Engineer: A phenylalanine near the target's C-terminus has binder side chains from two helices gathered around it. The target is a bacteriocin immunity protein from Thermoprotei, and its partner is a 76-residue minibinder.

Target: MNSLEKKKNEIIRLIDDSKQNGRKIAFYSDPLVVEILDKIYELWEKNNREGIPLDYASPDQIDVLYNLALKYSRVSDSEAWALYLRRTVYGTEKENESKNKKSRLRSFLRFI

Starting binder: SPELLSEEELDLGQKAFPEYLEEMGFTPEQQVVIADYYIKRTKKRLKKNLTEEQRKQYEKALKFLQDLKKKKEAEL

Co-folded model of the target and the binder:
């Protein structure tokens, strides 16, 4: 099994096979993950959903996703849920500032 | 397809990106991997037929990403 396939399998093991729902939700809500997976899912859809979406990721995309999977594999379930909720819910003045930062980041990532 | 950002949007994005990486606690090694991916992607965009303004924005973004990568490599 080549190193690319090993990394794909590790992403699946660390995230999709995890019993920690907070980890999955935090990973899949990360703006870097969202931006990369949107591109990967588009290719997977164009190929009649043959295989899994990760089959359509470039080696560089796999490297980024693998490092993010490693990062989230070390986050406690409570920290993961807190990250997700901060990204998606509950308006305060700080929450509104956080949403503006997320929007700025997403726009920049799509641009580059 | 290549887009244009307002000058403000570009500057704010260039501020938000490293702040996000630090807030999430990505190691310098992880930040190098992330920056390198976007450097390669930005170089691909620069190969497209761009307006002068689009080219200036992508060149500014590329320099920013290269400087960020270099900074994080020095922390290794």

Analyst: That is target Phe108. All structures and outcomes here are computed, so experiments might show something different. Each round makes one substitution in the template, meaning the best design so far.

Engineer: Binder Leu21, in helix 1, only grazes target Leu32. Briefly, Leu21→Phe and predicted binding?

Analyst: It improves, and Phe21 joins the template. The ring makes no lasting contact with the target, so the contacts don't explain the gain. It may help the binder's own packing.

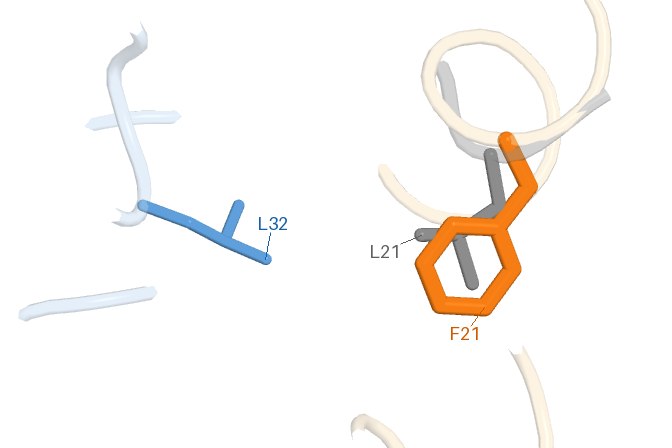
Leu21→Phe beside target Leu32, with the old side chain gray, the new one orange and target residues blue. Here and below, any dashes link polar atoms that lie close in one sampled model; the discussion ignores those that don't recur across predictions.

Engineer: Binder Gly13, in helix 1, brushes target Arg104 and Phe108. Is Gly13→Ala a predicted upgrade over the template?

Analyst: No, a large downgrade, with no reliable bound pose. Even a methyl group may disturb how this helix meets the target, though there are no contacts to confirm that.

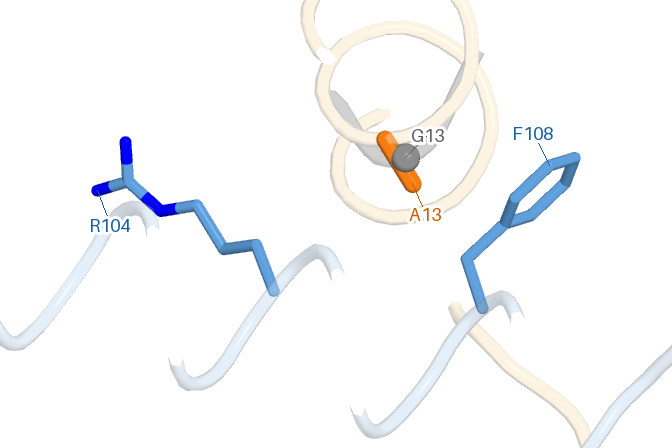
Gly13→Ala laid onto the template's pose, near target Arg104 and Phe108.

Engineer: Binder Tyr38, in helix 2, hydrogen-bonds to target Glu35 and rests against Leu109 and Ile112. Is Tyr38→Leu expected to engage the target more strongly?

Analyst: No, far less strongly in the prediction. Leucine keeps both nonpolar contacts but loses the hydrogen bond, which probably matters. Nearby packing also shifts, with binder Arg45 and Leu65 losing contacts while Arg41 and Ala61 gain them.

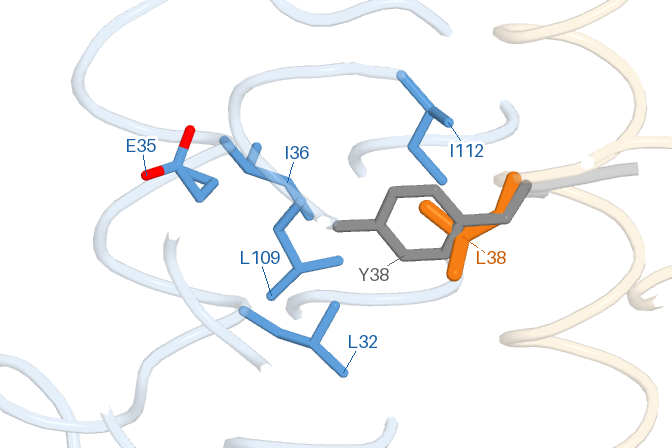
Tyr38→Leu with target Glu35, Leu109 and Ile112.

Engineer: Binder Leu65, in helix 3, touches target Ile112. Does the Leu65→Tyr variant lose or gain predicted affinity?

Analyst: It loses a great deal, and its placement becomes uncertain. A longer ring with a polar tip may fit poorly against that isoleucine.

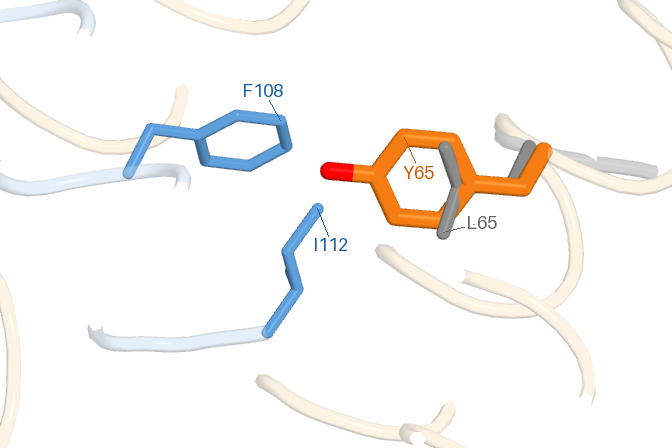
Leu65→Tyr overlaid on the template's pose, with target Phe108 and Ile112.

Engineer: Binder Leu5, in the opening loop, leans on target Phe111. What does Leu5→Pro do to modelled binding?

Analyst: It impairs it. Proline still touches Phe111, but binder Arg45 stops packing there and Leu65 leaves target Ile112. Despite some new contacts elsewhere, the stiffer loop may seat the target's tail less well.

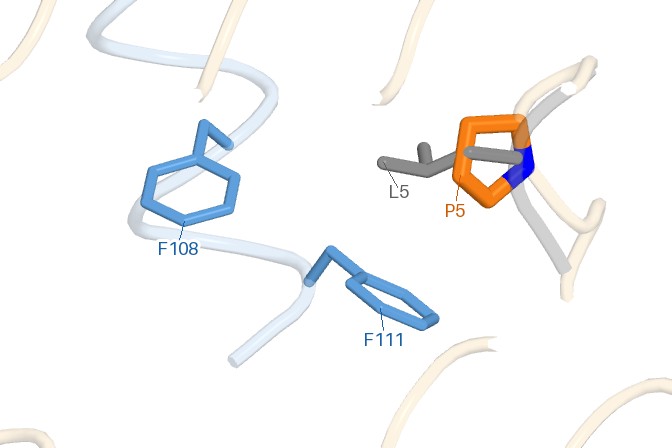
Leu5→Pro near target Phe108 and Phe111.

Engineer: Binder Arg41, in helix 2, forms a salt bridge with target Glu35 and hydrogen-bonds to the backbone of Leu109 and Ile112, but sits near the like charge of Lys39. Is Arg41→Trp a predicted upgrade?

Analyst: No, a steep downgrade, without a dependable pose. Tryptophan cannot pair with glutamate as arginine does, and its rigid ring probably cannot reproduce those backbone bonds.

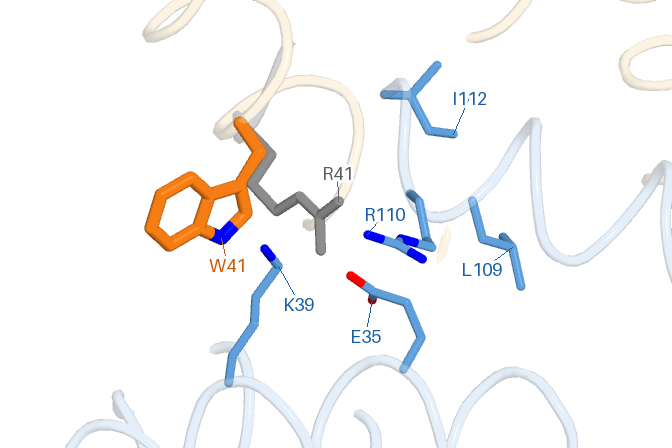
Arg41→Trp laid onto the template's pose, with target Glu35, Lys39, Leu109 and Ile112.

Engineer: Binder Arg45, a turn further along, also lies near target Lys39. It hydrogen-bonds to the backbone of target Arg110, Phe111 and Ile112, and packs against the latter two. Should Arg45→Ala engage more strongly?

Analyst: No, less strongly by prediction. Alanine has no steady hold on the target, and binder Leu65 loses Ile112. Holding the tail's backbone appears to outweigh any repulsion from Lys39.

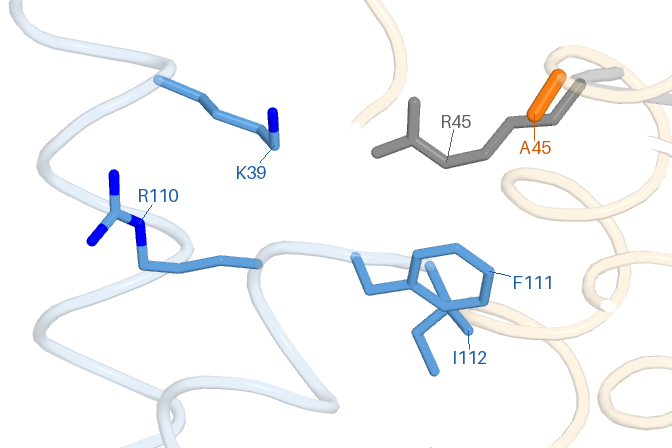
Arg45→Ala with target Lys39, Arg110, Phe111 and Ile112.

Engineer: Back at binder Arg41, with its bonds to target Glu35 and the tail's backbone, does Arg41→Asp lose or gain computed affinity?

Analyst: It loses, though less than with tryptophan. Aspartate forms a salt bridge with target Lys39 but gives up arginine's bonds. Both replacements suggest that the original network is worth keeping, and the new charge pair seems only partial compensation.

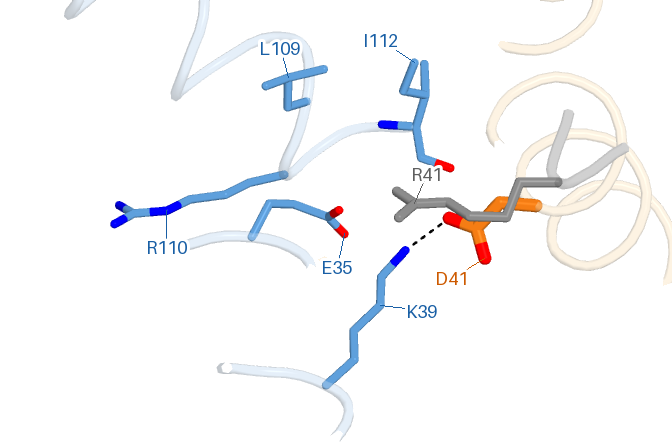
Arg41→Asp with target Glu35, Lys39, Leu109 and Ile112.

Engineer: Binder Val33, in helix 2, sits against target Asp63. Briefly, Val33→Glu and predicted binding?

Analyst: It is badly impaired, and no trustworthy pose emerges. The likely trouble is a negative charge placed beside another, where a compact, neutral side chain fits without repulsion.

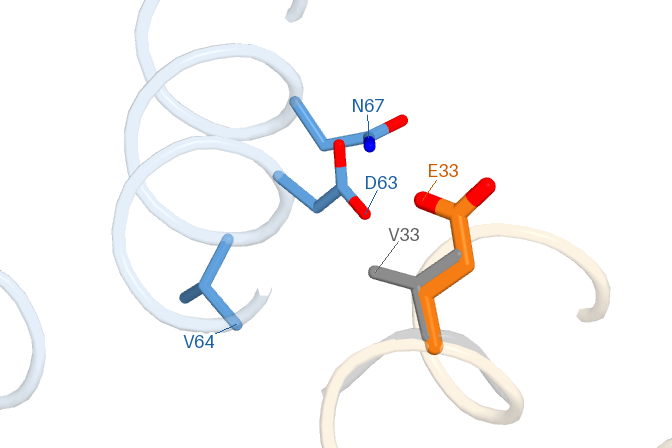
Val33→Glu overlaid on the template's pose, near target Asp63, Val64 and Asn67.

Engineer: Binder Gly13, again, has only glancing contact with target Arg104 and Phe108. Is Gly13→Trp an upgrade in the model?

Analyst: No, a downgrade. Tryptophan packs against Phe108 while binder Leu10 and Gln14 lose it, so the ring may displace its neighbours. Glycine beats both replacements, but size alone cannot explain why alanine fares worse. Perhaps tryptophan's own contact repays some of the cost.

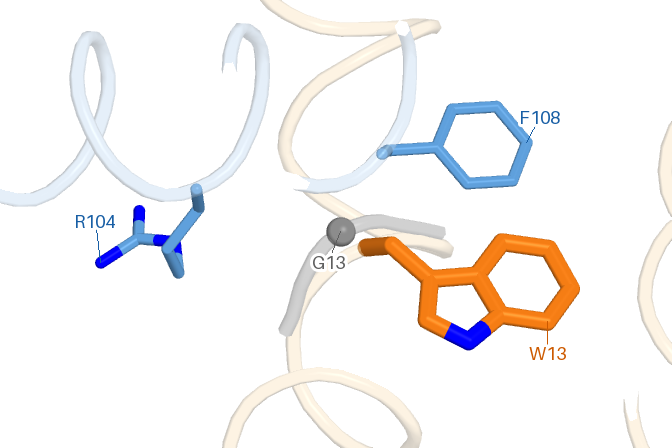
Gly13→Trp beside target Arg104 and Phe108.

Engineer: Binder Gln30, in helix 2, touches target Asn67. Is Gln30→Glu expected to engage more strongly?

Analyst: No, about as strongly in the prediction, so the template keeps glutamine. Glutamate forms salt bridges with target Lys71 and Arg74. Their benefit may be offset by the cost of drawing charged groups away from water.

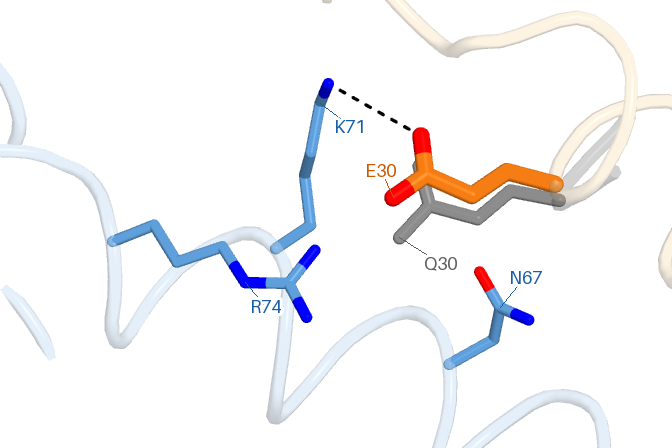
Gln30→Glu with target Asn67, Lys71 and Arg74.

Engineer: Binder Tyr20, in helix 1, hydrogen-bonds to target Asp30 and nestles against it, Pro31, Leu32 and Leu105. Does Tyr20→Val lose or gain predicted affinity?

Analyst: It loses heavily, leaving no convincing pose. Valine lacks the hydroxyl and is probably too short to bridge these separate stretches of the target.

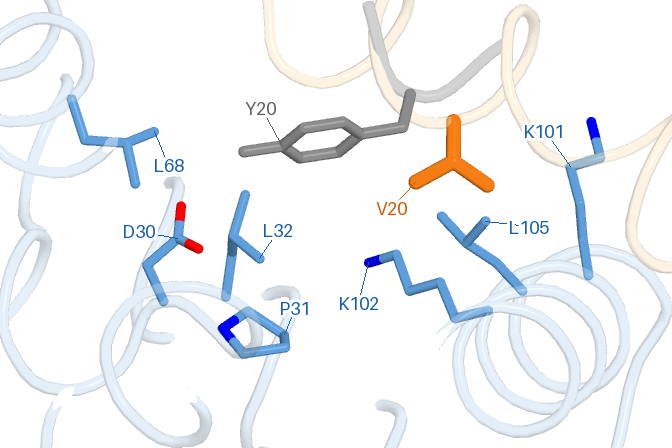
Tyr20→Val laid onto the template's pose, with target Asp30, Pro31, Leu32 and Leu105.

Engineer: Returning to binder Gln30, against target Asn67, what does Gln30→Trp do to modelled binding?

Analyst: It impairs it severely. Tryptophan still touches Asn67, but binder Val33 loses target Asp63. Since the similarly sized glutamate can replace glutamine, bulk is a plausible cause, though that small contact change hardly explains so large a drop.

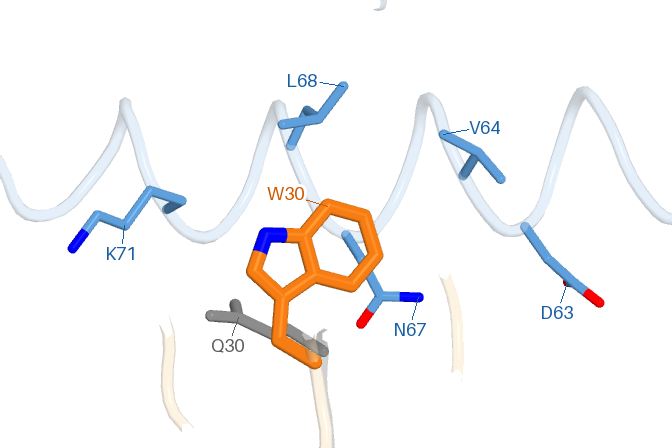
Gln30→Trp near target Asp63, Asn67 and Lys71.

Engineer: Binder Ala16, in helix 1, touches target Leu105. Is Ala16→Gln a predicted upgrade?

Analyst: Yes, an upgrade, and Gln16 joins Phe21 in the template. Glutamine hydrogen-bonds to the backbone of target Lys102, Arg104 and Leu105, and lies against Ser103. Its amide can both donate and accept hydrogen bonds, which likely suits the open backbone where this loop enters a helix.

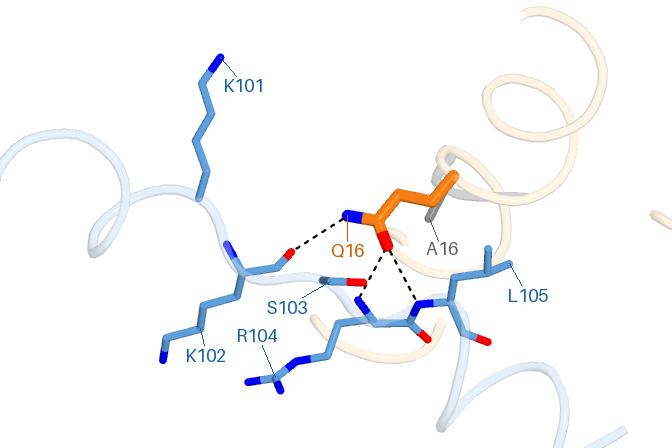
Ala16→Gln with target Lys102, Ser103, Arg104 and Leu105.

Engineer: Binder Tyr37, in helix 2, packs among target Ile36, Asp60, Gln61 and Val64, and hydrogen-bonds to Gln61. Should Tyr37→Glu engage more strongly?

Analyst: No, far less strongly by prediction, with no settled placement. The substitution removes a broad ring and probably brings a negative charge close to Asp60.

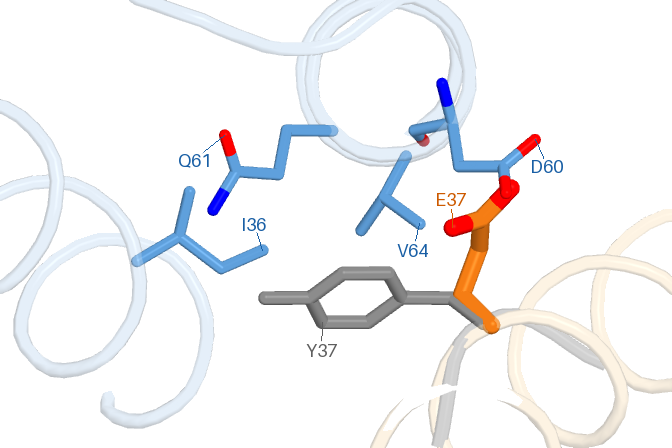
Tyr37→Glu overlaid on the template's pose, with target Ile36, Asp60, Gln61 and Val64.

Engineer: Binder Phe26, in the loop after helix 1, rests on target Leu68 and Lys71. Does Phe26→Tyr lose or gain computed affinity?

Analyst: It loses a lot. Tyrosine keeps those contacts, reaches target Leu32 and hydrogen-bonds to Asp30. However, binder Tyr20 stops packing against Asp30, and binder Gln16 and Phe17 lose contacts with target Leu105. The added hydroxyl may push helix 1 out of its best position.

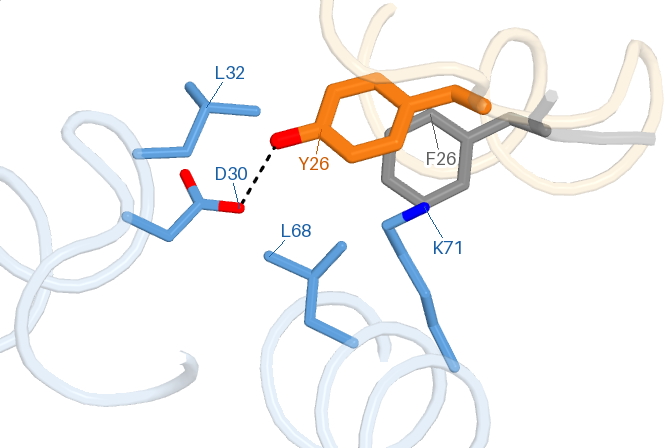
Phe26→Tyr with target Asp30, Leu32, Leu68 and Lys71.

Engineer: Binder Met24, ending helix 1, touches target Tyr72 and makes a backbone hydrogen bond to Lys71. Briefly, Met24→Glu and predicted binding?

Analyst: It is impaired. Glutamate keeps the backbone bond and pairs with target Arg87, but the Tyr72 contact goes, as do binder Gly25's bond to Lys71 and Tyr20's packing against target Asp30. The salt bridge seems a poor trade for methionine's fit.

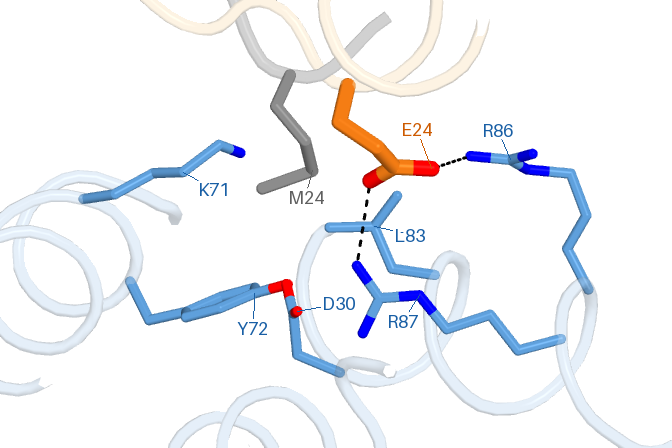
Met24→Glu near target Lys71, Tyr72 and Arg87.

Engineer: Which design comes out best overall?

Analyst: The one carrying Leu21→Phe and Ala16→Gln. It is predicted to bind far better than the start, and its interface is modelled with confidence.

Final binder: SPELLSEEELDLGQKQFPEYFEEMGFTPEQQVVIADYYIKRTKKRLKKNLTEEQRKQYEKALKFLQDLKKKKEAEL

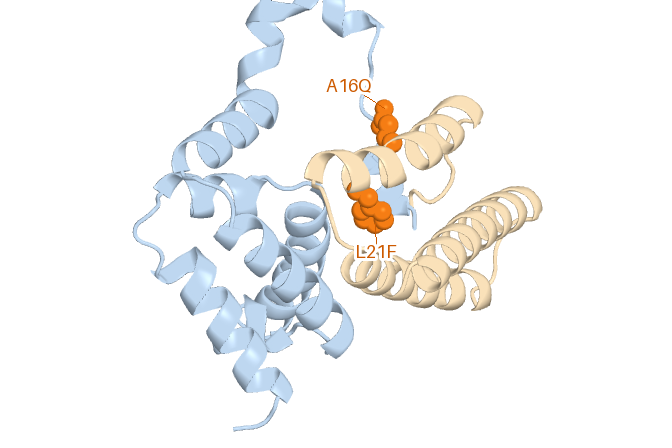
The final complex, with the target pale blue, the binder pale orange and the changed side chains, Gln16 and Phe21, as orange spheres.

Engineer: So what does this target want from a binder?

Analyst: The predictions favor nonpolar packing around its C-terminal stretch, combined with hydrogen bonds to that stretch's backbone. Binder Leu5 and Leu65 supply some of the packing. Leu10, Phe17 and Phe64 also surround target Phe108, though their importance is untested. Long polar side chains, binder Gln16, Arg41 and Arg45, reach the backbone, and Arg41 also pairs with target Glu35.

They also favor tyrosines at binder positions 20, 37 and 38, each combining packing with a hydrogen bond. Met24 and Phe26 suit the patch around target Leu68 and Tyr72, and Phe21 seems to help indirectly. Position 13 does best as glycine, while position 30 accepts glutamine or glutamate.

They argue against extra bulk at binder positions 13, 30 and 65, proline at 5, a hydroxyl on Phe26, and acids at 24, 33, 37 and 41. None of the substitutions that form a new salt bridge improves predicted binding, so any new contact has to be weighed against what it displaces.